Mutating a minibinder against a DUF305 domain-containing protein

Target, a DUF305 domain-containing protein from Pseudomonadota: MSLKLITAAVMLAATFTSPLVAQEMDHSKMGHGSMQTMAQPKGDNGPSSQAFAEANATMHEGMDITFTGNADIDFVRGMIAHHRGAIDMAKIELEYGKDENLRKLAEGIISAQEAEIKTMKDWLARNGG

Starting binder: GLEELRAKYNALYEEYRKKGEDIIATAEETGNEEFGLENMAELMMQFQRDVKLIMRKAAADAQ

Predicted starting complex, target first:
Amino acid sequence: MSLKLITAAVMLAATFTSPLVAQEMDHSKMGHGSMQTMAQPKGDNGPSSQAFAEANATMHEGMDITFTGNADIDFVRGMIAHHRGAIDMAKIELEYGKDENLRKLAEGIISAQEAEIKTMKDWLARNGG
Amino acid sequence: GLEELRAKYNALYEEYRKKGEDIIATAEETGNEEFGLENMAELMMQFQRDVKLIMRKAAADAQ
Repeated sequence: MSLKLITAAVMLAATFTSPLVAQEMDHSKMGHGSMQTMAQPKGDNGPSSQAFAEANATMHEGMDITFTGNADIDFVRGMIAHHRGAIDMAKIELEYGKDENLRKLAEGIISAQEAEIKTMKDWLARNGG
Repeated sequence: GLEELRAKYNALYEEYRKKGEDIIATAEETGNEEFGLENMAELMMQFQRDVKLIMRKAAADAQ
């Protein structure tokens, strides 16, 4: 395992030790995460509306890729971000939503799109992502 | 309550621990070190978002 991969694994383990540490890192302006937590919803300003606004901002930032001109690479990179946004919104539905049919739909979205993201990420790992 | 919140956090942590192991395995199998570094950073940001989601909900429920 390369030094870079060992370092990444150590950093991941360190960030998973406490919810307070994760929240503090978000406030330290560690790149995209800090900026995304400042998104403002239109209309209602309650907790679910804040969560949706942040999910939307995260998705659009991730979809704003630098195009390579290779349509396969550009498709996969953009679609991973798009799918992540759909999953984020589905998780918000599961935390705040009360309609059992929409909650079942949200569970299906998460399952299917997690599998599709894995397929796309595996392709990138082999083909230049 | 607090016990439910702890259970949600522990389940989330285990989910992301497994995803991290998968990223490392894929990076080693393909020899793609850059994939490993980028995807681990993204995974950390995803974990932070999911933690924020459950904490924001817990705070809202306590109000």

All structures and binding outcomes described here are computed predictions, not measurements.

1. What do Leu37His and Phe47Tyr, both in the binder's second helix, do together? The modelled interface deteriorates sharply. In the starting design, Leu37 grazes target Lys4 and Ala8, while Phe47 rests against target Phe16. Both mutations make hydrophobic positions more polar, but the mutant cannot be placed reliably, and neither can be singled out.

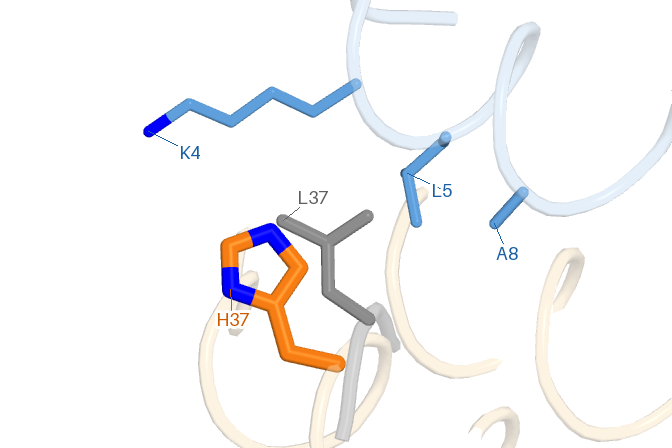
Leu37His overlaid on the earlier pose near target Lys4, Leu5 and Ala8, with the old side chain gray, the new one orange and target residues blue. The close-ups each come from a single predicted structure, whose polar contacts are dashed; the text follows the consensus of the predictions, so the two can differ.

2. How does the starting design respond to Asp22Trp in the first helix and Phe35Glu in the second? Computed binding goes down. Trp22 lies against target Lys118 but gives up the aspartate's salt bridge to it. Phe35 covers target Lys121 and Ala125, whereas Glu35 retains only Ala125. Either the lost charge pair or the reduced nonpolar contact could be responsible.

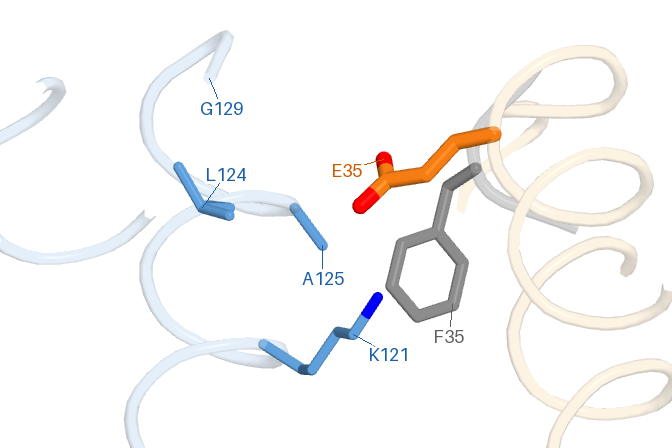
Phe35Glu beside target Lys121, Leu124 and Ala125.

3. What follows from Leu43Asn in the second helix? The calculation favors it, and this mutant becomes the incumbent, the best design so far and the base for further mutations. Leu43 only brushes target Leu12, and the polar asparagine has no lasting partner on the target. The contacts do not explain the gain.

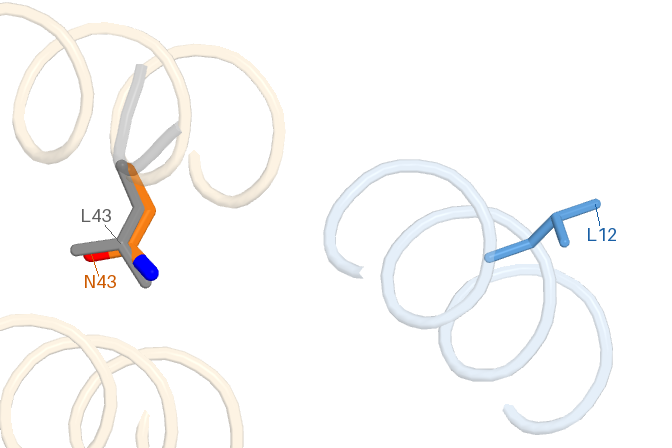
Leu43Asn near target Leu12.

4. How do Glu33Tyr and Phe35Trp fare at the start of the second helix? The modelled interface improves, and both are kept. The binder shifts, and Tyr33 settles against target Leu3, which the glutamate only skimmed. Trp35 retains target Lys121 and Ala125, adds Leu124 and hydrogen-bonds to the Lys121 backbone. Its broader ring and NH group plausibly suit this patch, though the tyrosine may share the credit.

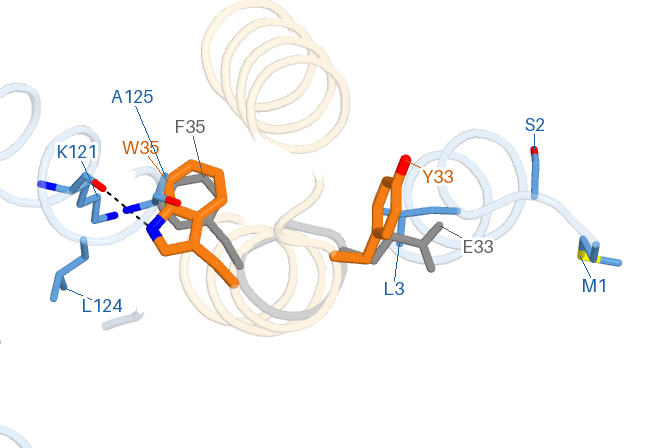
Glu33Tyr and Phe35Trp with target Leu3, Lys121, Leu124 and Ala125.

5. What happens with Arg49Gln, farther along the second helix? This mutant is expected to be a weaker binder than the incumbent. Arg49 lies against target Thr58 and forms a salt bridge with Asp88, while the shorter, neutral glutamine hardly reaches either. That charge pair seems to outweigh any repulsion from nearby target Arg84, although the pose and the contacts of binder Met40 and Met44 also change.

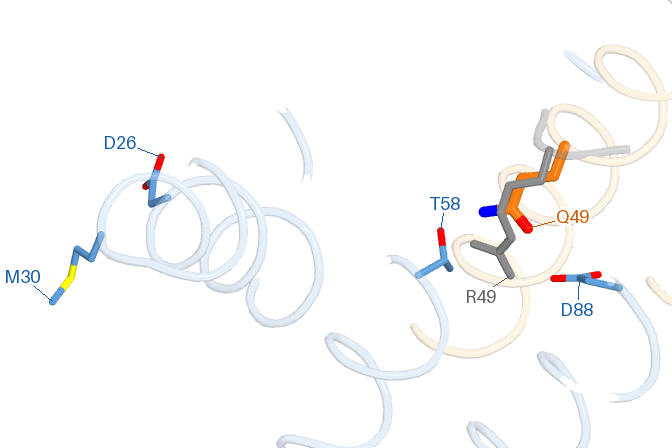
Arg49Gln with target Thr58 and Asp88.

6. Does Asn39Thr in the second helix make a difference? Computed binding is essentially unchanged, so the incumbent stays. In a shifted pose, the threonine sits against target Lys121, which the asparagine only grazes. Its methyl group may suit the lysine's hydrocarbon stem, but closer contact brings no clear benefit here.

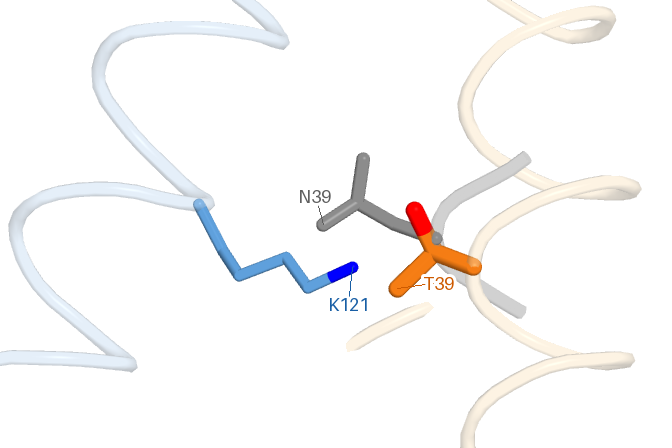
Asn39Thr beside target Lys121.

7. What comes of lengthening a second-helix acid with Asp50Glu? The calculation disfavors it. Glu50 keeps the aspartate's packing and salt bridge with target Lys91, and even escapes the like charge of target Asp88. However, the binder moves, losing Gln46's hydrogen bond to target Arg84 and Met40's contact with target Met11. The extra methylene may preserve the local pairing at the expense of the wider fit.

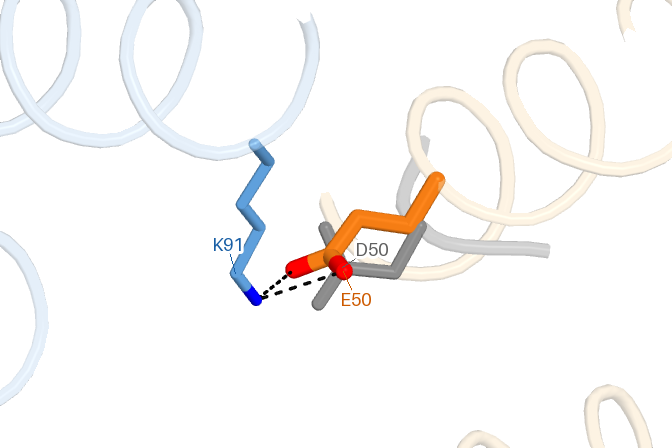
Asp50Glu beside target Lys91.

8. And what of shortening the same side chain with Asp50Ala? Computed binding goes down steeply. Alanine makes no steady contact, so the packing and salt bridge with target Lys91 vanish, as does the hydrogen bond from binder Gln46 to target Arg84. Together, the two substitutions suggest that both the charge and the length of aspartate matter here.

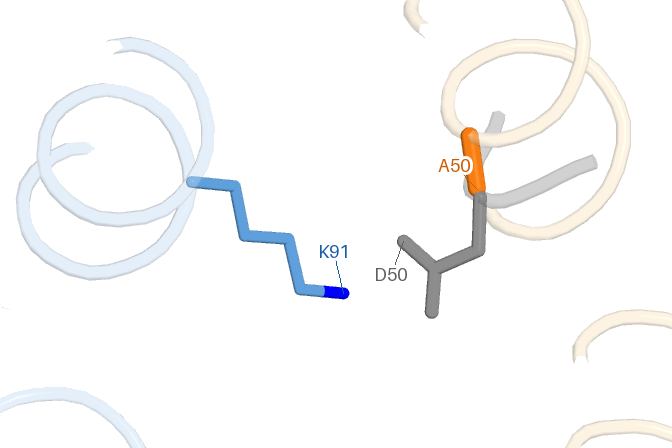
Asp50Ala beside target Lys91.

9. How does the calculation treat Lys19Arg in the first helix with Glu42Ala in the second? It strongly disfavors the pair. The incumbent has salt bridges from Lys19 to target Glu114 and from Glu42 to target Lys121. Arginine preserves a charge while alanine removes one, making Glu42Ala a natural suspect, but the mutant has no dependable pose and neither mutation is tested alone.

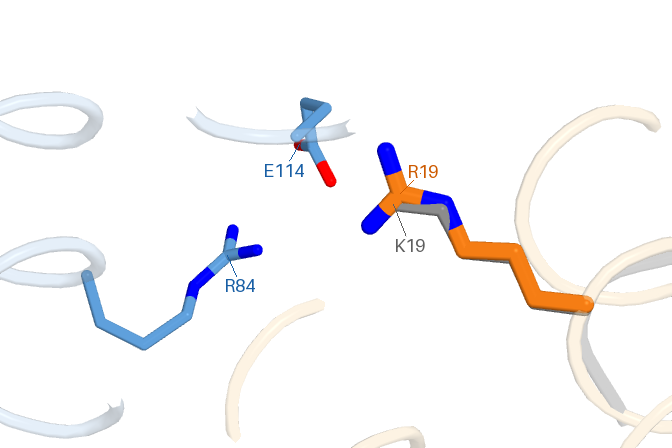
Lys19Arg overlaid on the earlier pose, with target Arg84 and Glu114.

10. What if Met40Leu accompanies Asp50Glu in the second helix? The modelled interface deteriorates. Leu40 loses the methionine's contact with target Met11, while Glu50 still pairs with target Lys91. As the pose shifts, binder Tyr13 picks up target Met11 and binder Glu15 pairs with target Lys91, but Gln46 again loses its hydrogen bond to target Arg84. Asp50Glu is already disfavored alone, and the leucine does not rescue it.

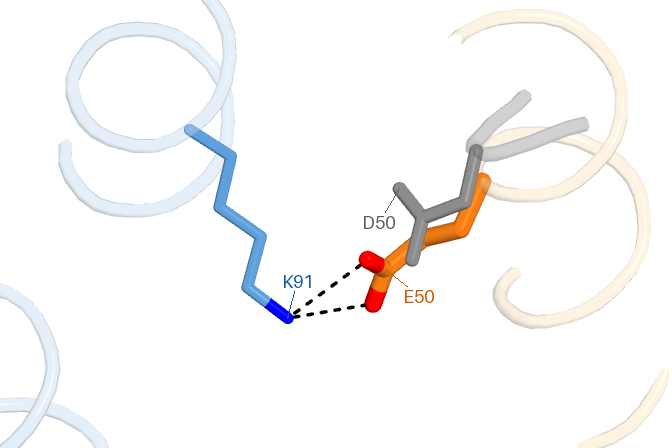
Asp50Glu in the double mutant, with target Lys91.

11. What is the effect of Lys52Met and Leu53Gln, late in the second helix? The mutant is expected to be a much weaker binder, and its placement is uncertain. Lys52 forms a salt bridge with target Glu54, and Leu53 nestles among target Lys91, Ile92 and Glu95. Methionine cannot supply the charge, and glutamine is probably a poor substitute for leucine's nonpolar surface. Either or both could matter.

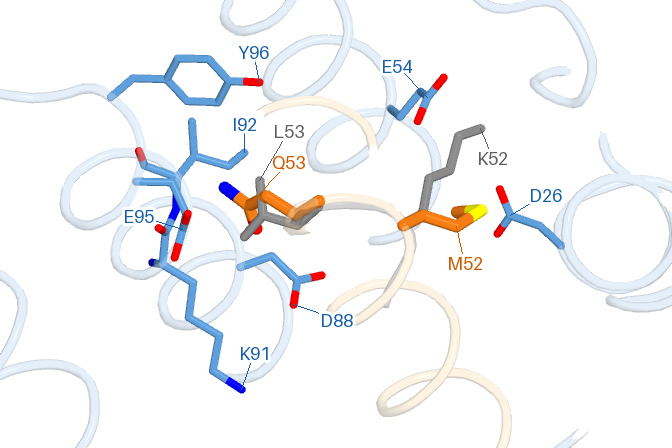
Lys52Met and Leu53Gln overlaid on the earlier pose, with target Glu54, Lys91, Ile92 and Glu95.

12. How does Lys8Tyr, early in the first helix, compare with the incumbent? Computed binding falls a long way, leaving no trustworthy pose. Lys8 forms a salt bridge with target Glu95 that a neutral aromatic ring cannot reproduce. This site appears to need the positive charge, though the ring's bulk could also interfere.

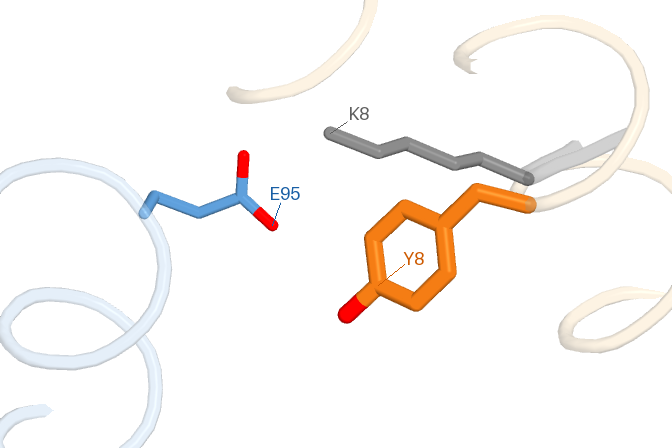
Lys8Tyr overlaid on the earlier pose, with target Glu95.

13. What about Glu29Gln near the end of the first helix, with Asn32His in the connecting loop? The modelled interface deteriorates greatly. His32 keeps the asparagine's hydrogen bond to the backbone of target Ala125, but Gln29 loses the salt bridge to target Arg126. The binder also shifts, breaking Trp35's hydrogen bond to target Lys121 and Met40's contact with target Met11. The cost may thus extend beyond the two mutated sites.

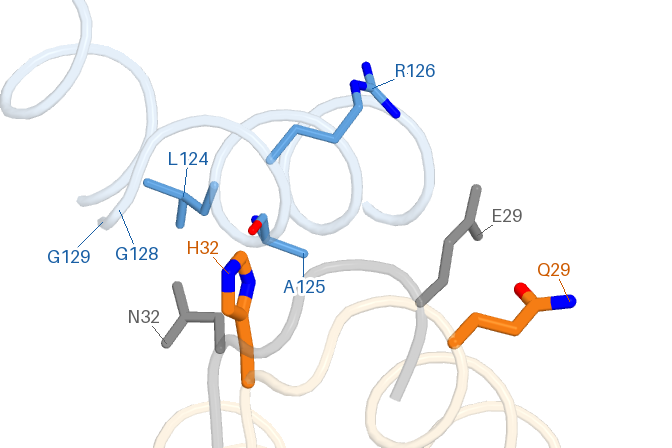
Glu29Gln and Asn32His with target Leu124, Ala125 and Arg126.

14. Where do the second-helix mutations Met44Ala and Leu53Ser lead? They give a predicted weaker binder. Ala44 loses the methionine's contact with target Ala14, and Ser53 trades packing against target Lys91, Ile92 and Glu95 for a hydrogen bond to Glu95. In the altered pose, binder Arg56 gains target Ala51, but binder Lys8 loses its salt bridge. The new contacts apparently do not repay the losses.

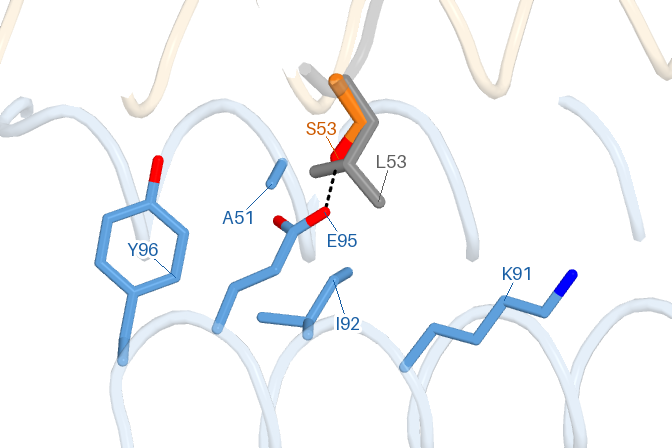
Leu53Ser with target Ala51, Lys91, Ile92 and Glu95.

15. What happens when Asn39Thr returns alongside Leu37Glu in the second helix? Computed binding goes up, and both join the incumbent. Leu37 skims target Leu3 and Thr7, and Glu37 just brushes Leu5. Thr39 now hydrogen-bonds to target Lys121 as well as resting against it. In the shifted pose, target Arg84 loses its hydrogen bond with binder Gln46, but gains a salt bridge with binder Glu42 and is no longer close to the binder's positive Lys19 and Arg49. This better charge matching may explain the gain. Since Asn39Thr alone is neutral, Leu37Glu seems to contribute, independently or together with the threonine.

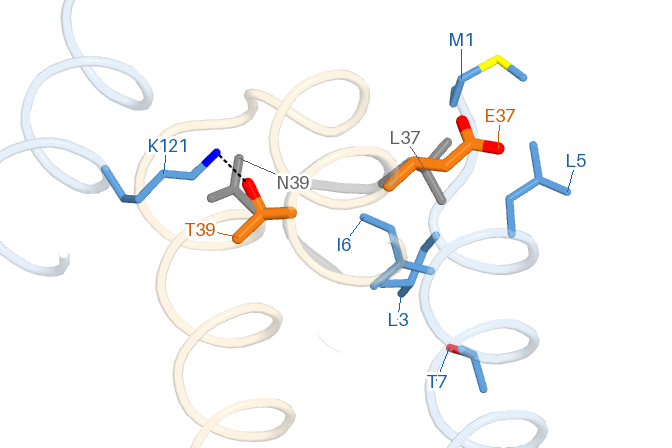
Leu37Glu and Asn39Thr with target Leu3, Leu5, Thr7 and Lys121.

16. What does Ala59Leu do near the binder's C-terminus? It is heavily disfavored by the calculation. Ala59 has no persistent contact with the target, and the mutant cannot be positioned with confidence, so the contacts offer no explanation. A position without a partner is not necessarily free to change.

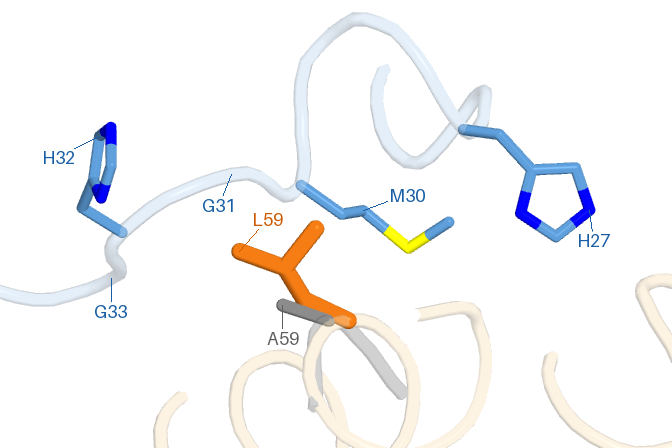
Ala59Leu overlaid on the earlier pose, with target His27, Met30 and His32.

17. How does shortening a first-helix acid with Glu15Asp turn out? The modelled interface improves, and the mutant becomes the incumbent. The pose shifts, yet both old and new side chains lie near the like charge of target Glu114. The shorter one might ease that repulsion, but the contacts show no clear cause.

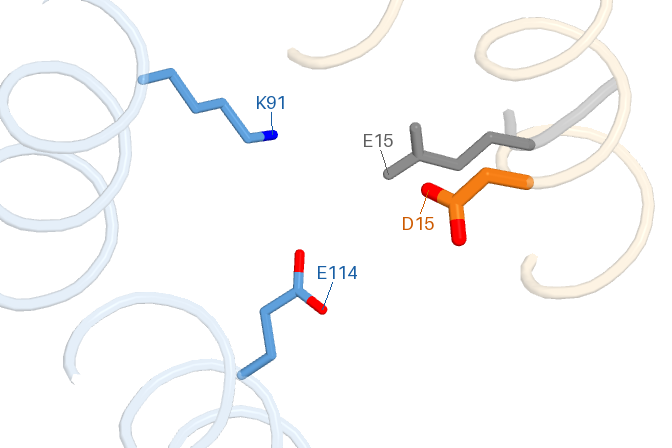
Glu15Asp with target Lys91 and Glu114.

18. What results from Lys19His, one turn along the same helix? The mutant is expected to bind more weakly. Histidine, shorter and mostly uncharged, loses the lysine's salt bridge to target Glu114 and finds no stable replacement. The binder moves, and its Asp22 also parts from target Lys118. Some like-charge pairs separate too, but that relief apparently does not offset the lost salt bridges.

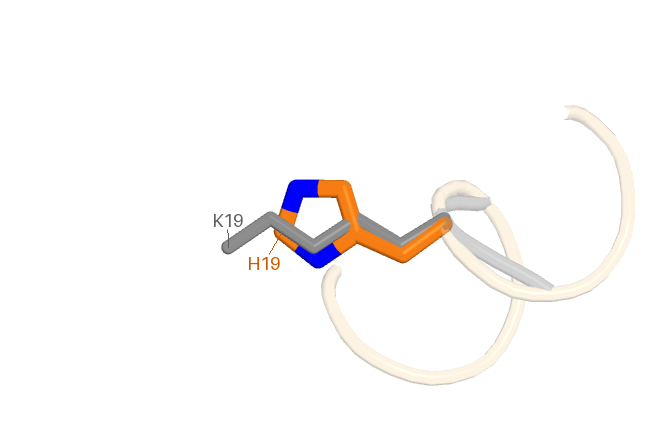
Lys19His with the old binder overlaid on the new pose and no target residue near enough to draw.

The best design overall is mutant 17, which carries Glu15Asp, Glu33Tyr, Phe35Trp, Leu37Glu, Asn39Thr and Leu43Asn. Its interface is predicted with confidence, and it is expected to be a much stronger binder than the starting design.

Final binder: GLEELRAKYNALYEDYRKKGEDIIATAEETGNYEWGEETMAENMMQFQRDVKLIMRKAAADAQ

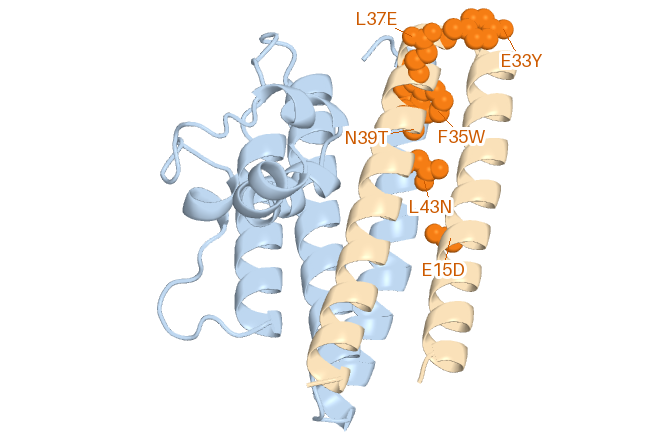
The whole final complex, with the target pale blue, the binder pale orange and side chains that differ from the start as orange spheres.

The predictions favor a binder that matches the charges along the target's helices. On the positive side, that means Lys8 for target Glu95, Lys19 for target Glu114 and Arg49 for target Asp88. On the negative side, it means the short Asp50 for target Lys91. Binder Asp22, Glu42 and Lys52 also form salt bridges, with target Lys118, Arg84 and Lys121, and Glu54 respectively, although their value is inferred only from double mutants.

Among these charges, the predictions favor a large aromatic at binder position 35, against target Lys121, Leu124 and Ala125, and a hydrophobic side chain such as leucine at position 53, beside target Ile92. Both preferences likewise rest on paired mutations. Polar residues are favored over leucine at two marginal binder sites, Asn43 and, in company with Thr39, Glu37, and aspartate is preferred to glutamate at position 15. The changes to avoid, by these calculations, are neutralizing salt-bridge partners, lengthening Asp50, making positions 35 or 53 small or strongly polar, altering Glu29 and Asn32 together, and enlarging Ala59 to leucine.